Substitutions in a nanobody against a Clostridium helix-turn-helix protein

The target is a helix-turn-helix domain-containing protein from Clostridium.

Target sequence, possibly one domain of the protein: MSKVLFLRRGYAIPQELVADKLGISRKTLRKKEKGEGDFTKSEMIAYTDILKNYDPELTVDEIFFN

Starting nanobody, numbered sequentially along the chain: QVQLVESGGGPVEAGGSLRLSCAASGRVDGNYAFAWFRQAPGKEREFLSVLLWDDGTTSIADSVKGRFTMSRDPAKITVYLQMNGLKPEDTAVYYCAAARIRFIQNFWSASSYVDWGQGTQVTVSS

Predicted starting complex, target first:
């Protein structure tokens, strides 16, 4: 289970909001959040920007690589 | 406030397994997160895992991923830490912590959690 899925659920962020911001379908987002596909660099940055509204100190590395 | 009581610690040989329990009392609902931390002698408290009470979603620290898992039993209002493949460096006091999710900014930081158990000692011999 990826940290990004945990954080999205913990902050109660709608899946559709994230999918729209990343420019992918909800189905694709769900697969990537479960580790069944990789996020692109631009997707990681966009996702991190969303999460920074809740914890401004979050980084791409902390969320996606640790 | 939620009261937390850890149990299940003790001595164990390297390579062995233990399951820690953290029984919660008080009003626990889907707005709570529970976490496990540990503190070895002379070291800072280390985040291990966190669980969202509502649906049981968890996150596990990379340092213990593949060896430790966190779970819950809603009927007993209890969270668990299953520890496999224990090593001497896992020797520490293990703490259960809880907080309301709306007050948590950083799920990995001990400072986000307001309710703490007394801790249970795990000692791994070689």

All structures and outcomes described here come from computational predictions of the binding interface, not from measurements.

With Thr57→Trp + Ile101→Thr in the nanobody, predicted binding gets much worse. Thr57, in CDR2, lies against target Met1, Phe6 and Arg9 and hydrogen-bonds to that arginine, while Ile101, in CDR3, only grazes target Gly10. The mutant cannot be placed reliably on the target. Tryptophan may be too bulky here, but either substitution could be responsible.

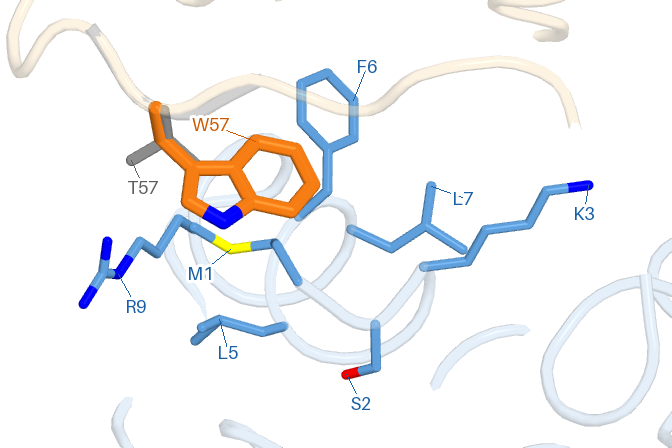
Thr57→Trp overlaid on the earlier pose, with the old side chain gray, the new one orange and target residues, including Met1, Phe6 and Arg9, blue. Throughout, dashed lines are the polar contacts of just the one model drawn; the text counts only contacts that most of the models share.

For Phe107→Tyr, the computed verdict is a severely impaired binder. Phe107, in CDR3, rests on Phe6, Leu7, Gly10 and Tyr11 of a target helix, and the mutant has no dependable binding mode. Tyrosine adds only a hydroxyl, which may be costly to bury on this largely nonpolar patch.

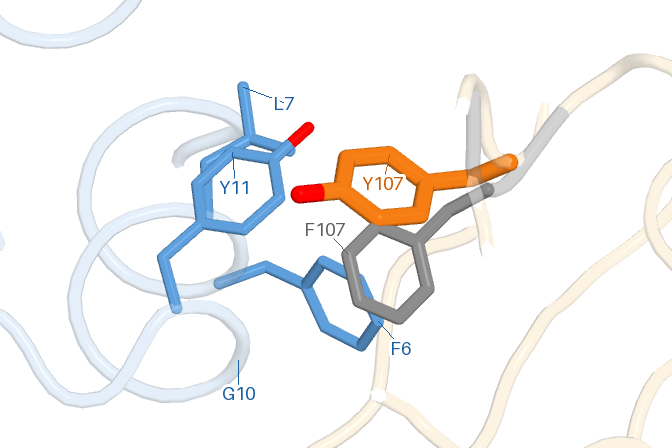
Phe107→Tyr overlaid on the earlier pose, beside target Phe6, Leu7, Gly10 and Tyr11.

Modelling Leu52→Phe suggests far poorer binding. Leu52, in CDR2, fits against target Phe6, Arg9 and Gly10. With phenylalanine no convincing complex emerges, perhaps because a rigid ring cannot use the space that suits a branched side chain.

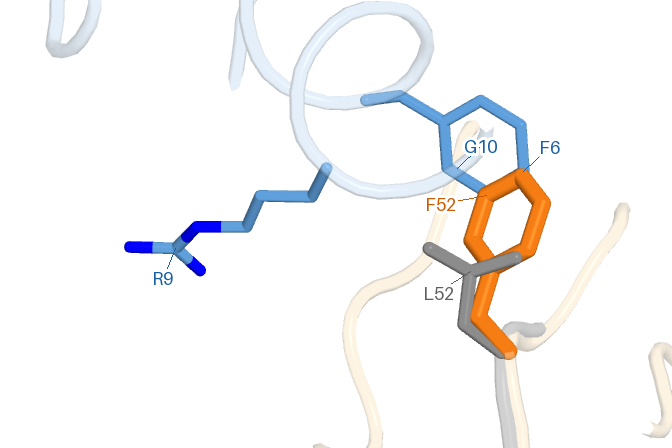
Leu52→Phe overlaid on the earlier pose, beside target Phe6, Arg9 and Gly10.

Against the best design so far, still the starting one, Ser59→Thr is predicted to leave binding about the same. Both side chains touch target Phe6 from CDR2, and the extra methyl group finds no new partner. Serine stays.

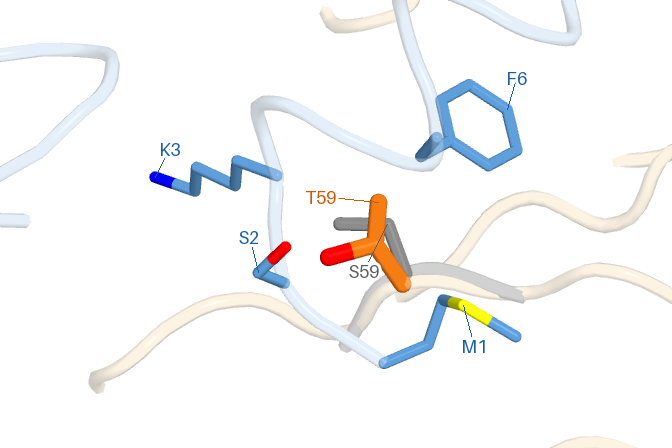
Ser59→Thr with target Met1, Ser2, Lys3 and Phe6.

When it comes to Asn106→Tyr, predicted binding drops sharply. Asn106, in CDR3, only brushes target Asp55, yet the mutant's position on the target becomes uncertain. So slight a contact does not explain the loss.

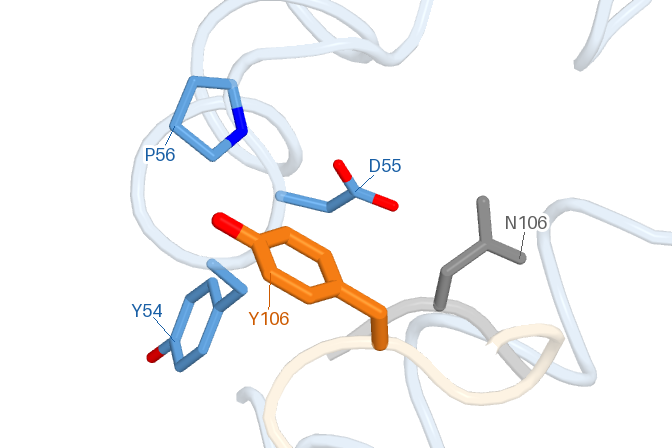
Asn106→Tyr with target Tyr54, Asp55 and Pro56.

The computed verdict on Trp108→Phe is an improved binder. Trp108, in CDR3, contacts target Lys3 and Leu7. Phenylalanine keeps these and also reaches target Phe6, although the neighbouring binder Phe107 loses touch with target Leu7. The smaller ring may settle more easily against the helix. This mutant becomes the best design so far.

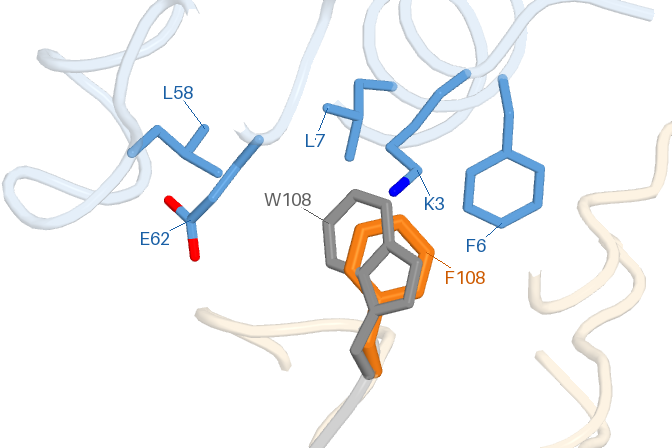
Trp108→Phe with target Lys3, Phe6, Leu7, Leu58 and Glu62.

Modelling Phe107→Val suggests much poorer binding. Phe107 now covers target Phe6, Gly10 and Tyr11, and with valine no reliable complex is found. Glycine leaves a hollow on a helix surface that a broad ring can cover, and valine, though hydrophobic, is probably too short to do so.

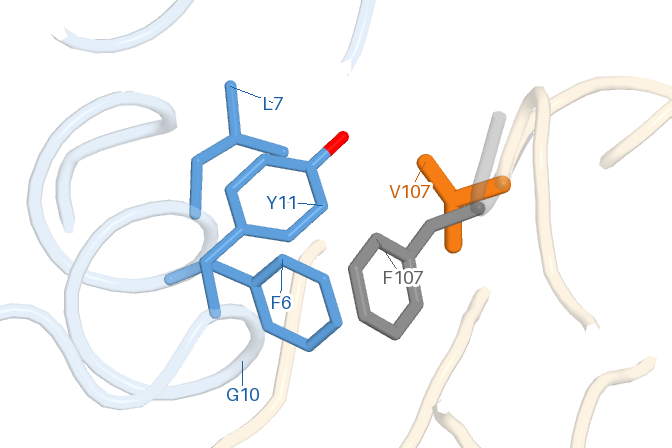
Phe107→Val overlaid on the earlier pose, beside target Phe6, Leu7, Gly10 and Tyr11.

Compared with the best design so far, Gln105→Phe is predicted to give a poorer binder. Gln105, in CDR3, makes a backbone hydrogen bond to target Tyr11 and leans on target Asp55. Phenylalanine keeps the bond but loses the aspartate contact. A nonpolar ring may be a poor neighbour for that acidic loop residue.

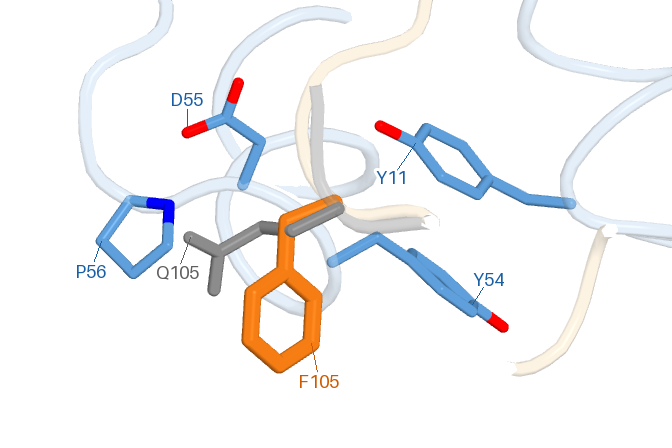
Gln105→Phe with target Tyr11, Tyr54, Asp55 and Pro56.

With Gln105→Phe + Phe108→Tyr, expected binding gets far worse. Beforehand, Gln105 meets target Tyr11 and Asp55, and Phe108 meets target Lys3, Phe6 and Leu7. Afterwards there is no trustworthy arrangement to inspect. Since Gln105→Phe alone does less harm, the hydroxyl at 108 probably adds to the damage, at least in this pairing.

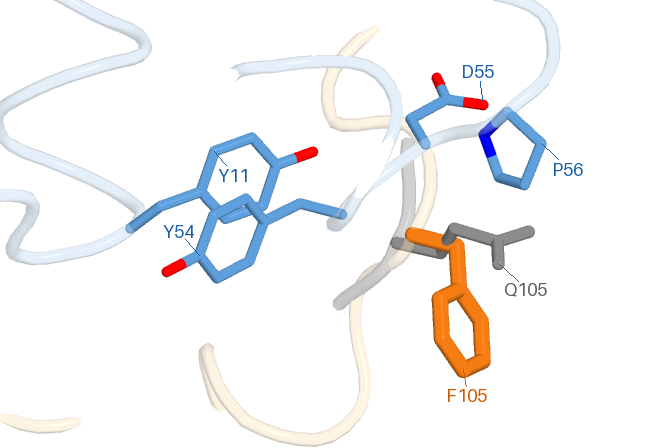
Gln105→Phe with target Tyr11, Tyr54, Asp55 and Pro56.

For Ser59→Trp + Phe107→Trp, the prediction is an improved binder. Where Ser59 touches only target Phe6, Trp59 extends to target Ser2 and Lys3 as well. Trp107 keeps target Phe6, Gly10 and Tyr11, regains Leu7 and adds a hydrogen bond to Tyr11. Elsewhere, binder Thr57 picks up target Met1, while binder Phe108 loses target Phe6 and binder Asp62 loses target Asn66. Tryptophan's broad ring and hydrogen-bond donor plausibly suit this surface, though neither substitution can take the credit alone. Both are carried forward with Phe108.

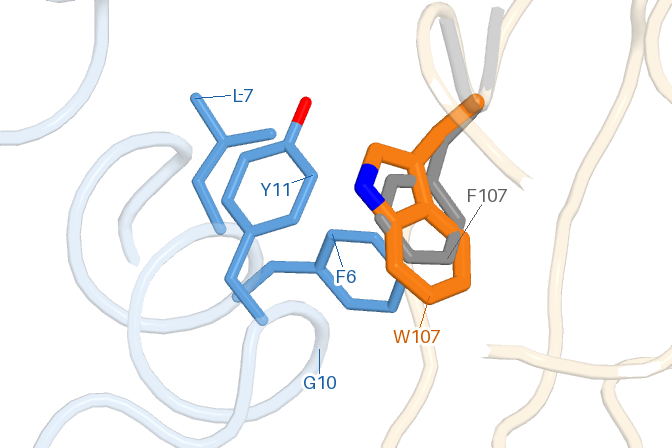
Phe107→Trp with target Phe6, Leu7, Gly10 and Tyr11.

Modelling Leu52→Lys + Thr57→Gly points to poorer binding. Lys52 retains target Phe6 and Gly10 but loses Arg9, whose positive charge may repel it. Gly57 gives up threonine's hydrogen bond to that arginine and only skims target Met1 and Phe6. The bond from binder Trp107 to target Tyr11 also disappears. The share of each substitution is unknown.

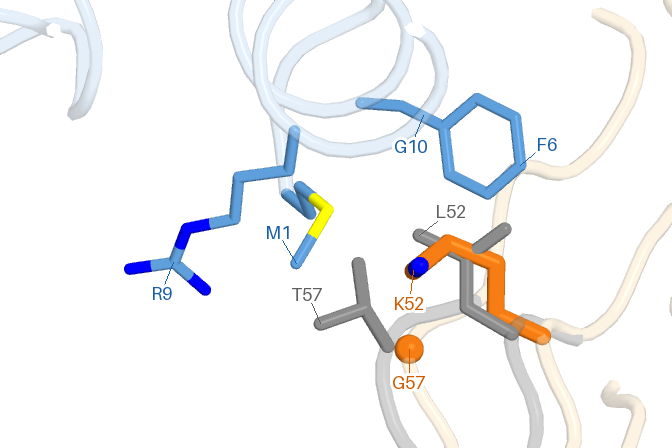
Leu52→Lys + Thr57→Gly with target Met1, Phe6, Arg9 and Gly10.

Against the best design so far, Ile104→Phe is predicted to leave a far poorer binder. Ile104, in CDR3, has only a glancing contact with target Tyr11, and the mutant finds no convincing placement. The contacts offer no clear reason.

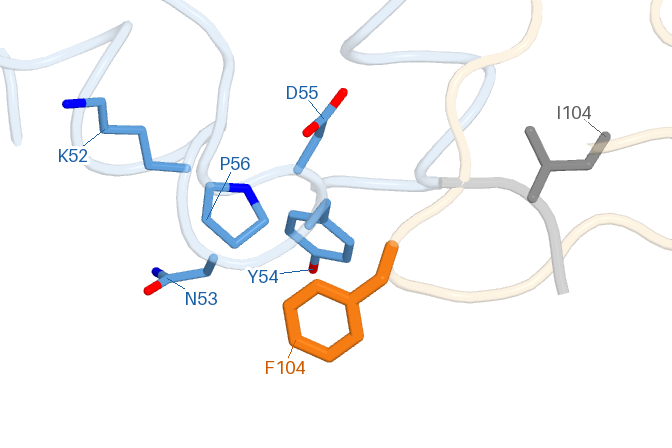
Ile104→Phe overlaid on the earlier pose, beside target Lys52 through Pro56.

When Asn106→Tyr is made in the current design, predicted binding gets much worse. Tyrosine turns a faint contact with target Asp55 into a close one, and the binder's own Asp55 gains a salt bridge with target Arg9. However, binder Leu52 loses target Gly10, and binder Trp107 loses its hydrogen bond to target Tyr11. Added bulk at the edge may disturb the centre of the interface.

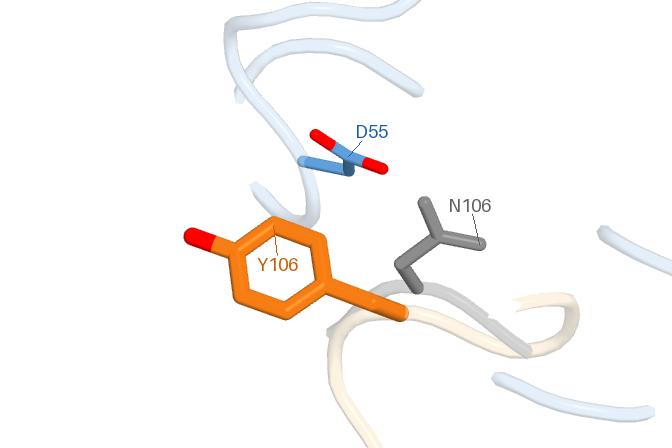
Asn106→Tyr with target Asp55.

The computed verdict on Gln105→Arg is a roughly equivalent binder, so glutamine stays. The backbone hydrogen bond to target Tyr11 survives, while the contact with target Asp55 goes. Phenylalanine shows the same pattern in an earlier design yet fares worse, which suggests that a flexible, polar side chain matters more here than the aspartate contact.

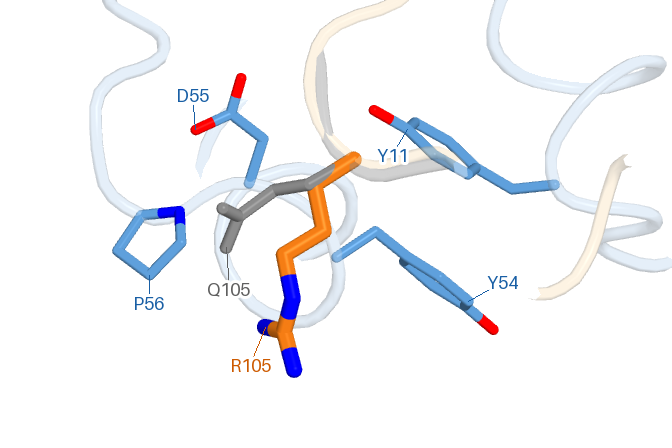
Gln105→Arg with target Tyr11, Tyr54, Asp55 and Pro56.

Modelling Trp107→Tyr suggests far poorer binding. The nanobody shifts, leaving Tyr107 on target Phe6, Arg9 and Gly10, without tryptophan's hold on Leu7 and Tyr11. Binder Leu52 loses target Gly10, and binder Thr57 loses target Met1 and its hydrogen bond to target Arg9. New contacts, including a salt bridge from binder Asp55 to target Lys34, do not compensate. Again, tyrosine's hydroxyl seems badly placed for this patch.

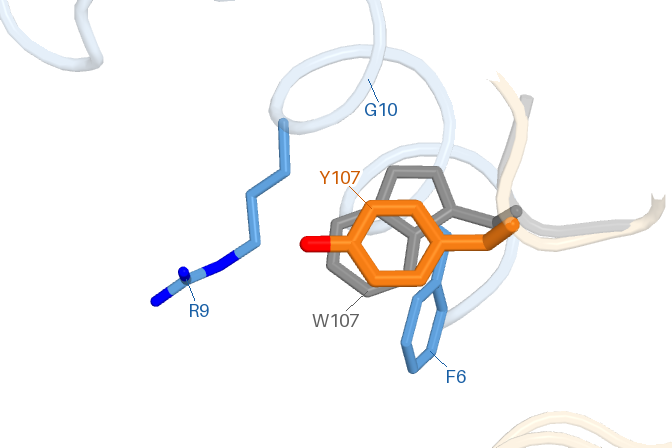
Trp107→Tyr with the old binder overlaid on the new pose, beside target Phe6, Arg9 and Gly10.

Relative to the best design so far, Asp55→Ile in the binder's CDR2 is predicted to weaken binding greatly. The aspartate only just reaches target Arg9, but with isoleucine the complex cannot be modelled with confidence. A negative charge near the arginine may help even without close packing.

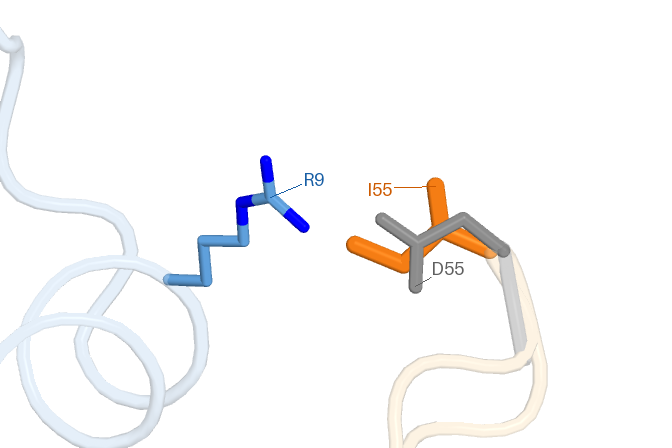
Binder Asp55→Ile overlaid on the earlier pose, beside target Arg9.

With Leu52→Tyr, expected binding falls steeply. Tyrosine keeps leucine's contacts with target Phe6, Arg9 and Gly10 and adds hydrogen bonds to the target backbone at Phe6 and Gly10. Binder Asp55 also gains a salt bridge with target Arg9, and binder Ile101 closes on target Gly10. Yet binder Thr57 leaves target Phe6, and binder Trp107 loses its bond to target Tyr11. As with phenylalanine, a ring at 52 may crowd the interface, at a cost that new bonds do not repay.

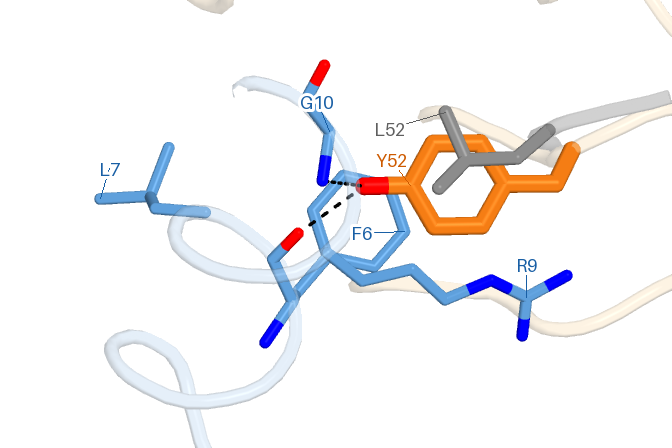
Leu52→Tyr with target Phe6, Leu7, Arg9 and Gly10.

For Ile101→Arg, the computed verdict is an improved binder. Isoleucine hardly reaches target Gly10, whereas arginine hydrogen-bonds to the backbone of target Arg9. Its long side chain, tipped with donors, probably suits a carbonyl exposed near the end of the helix. Arg101 joins the best design so far.

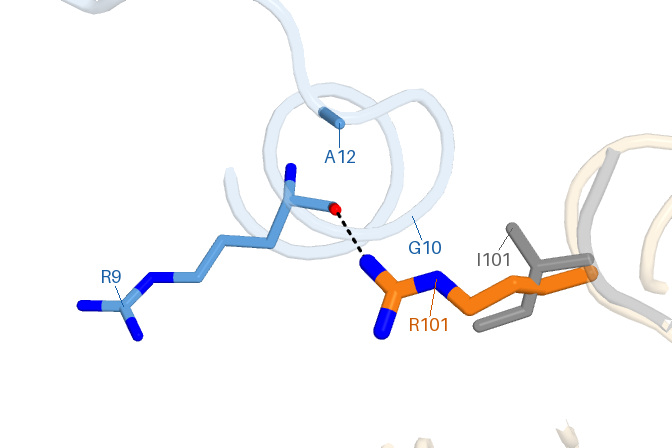
Ile101→Arg with target Arg9, Gly10 and Ala12.

Modelling Trp59→Ser + Phe108→Trp suggests essentially unchanged binding. Ser59 keeps target Phe6 but gives up Ser2 and Lys3. Trp108 keeps target Lys3 and Leu7, adding Phe6 and a hydrogen bond to target Glu62. Binder Thr57 and Gln105 also settle against target Arg9 and Asp55, respectively. Gains and losses may cancel, and Trp59 and Phe108 are retained.

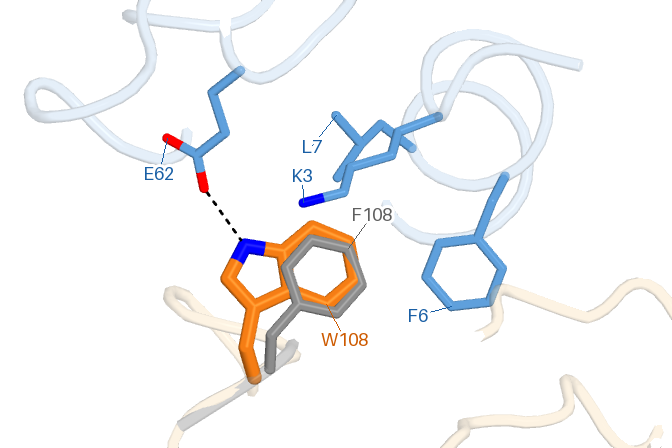
Phe108→Trp with target Lys3, Phe6, Leu7 and Glu62.

The best design overall carries Ser59→Trp + Ile101→Arg + Phe107→Trp + Trp108→Phe. It is predicted to bind far better than the starting nanobody, and its interface is modelled with confidence.

Final sequence: QVQLVESGGGPVEAGGSLRLSCAASGRVDGNYAFAWFRQAPGKEREFLSVLLWDDGTTWIADSVKGRFTMSRDPAKITVYLQMNGLKPEDTAVYYCAAARRRFIQNWFSASSYVDWGQGTQVTVSS

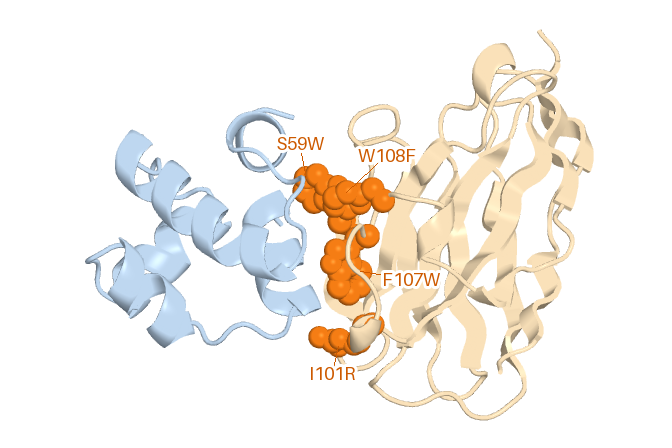
The whole final complex, with the target pale blue, the binder pale orange and the side chains that differ from the start as orange spheres.

For this target, the predictions favor a binder that covers the helix face formed by target Lys3, Phe6, Leu7, Gly10 and Tyr11. In CDR3, that means a large aromatic side chain at 107, tryptophan in the best design, beside phenylalanine or tryptophan at 108. In CDR2, compact Val50, Leu52 and Thr57 gather around target Phe6. Binder position 59 is more permissive: tryptophan extends the contact, but serine does about as well when paired with Trp108.

Around this core, the predictions favor polar residues: Arg101 bonding to the backbone of target Arg9, binder Asp55 forming a salt bridge with the same arginine, and glutamine or arginine at 105, with its backbone hydrogen bond to target Tyr11. They disfavor tyrosine or valine at binder position 107, isoleucine at 55, the aromatic rings tried at 52, 104, 105 and 106, and probably tyrosine at 108.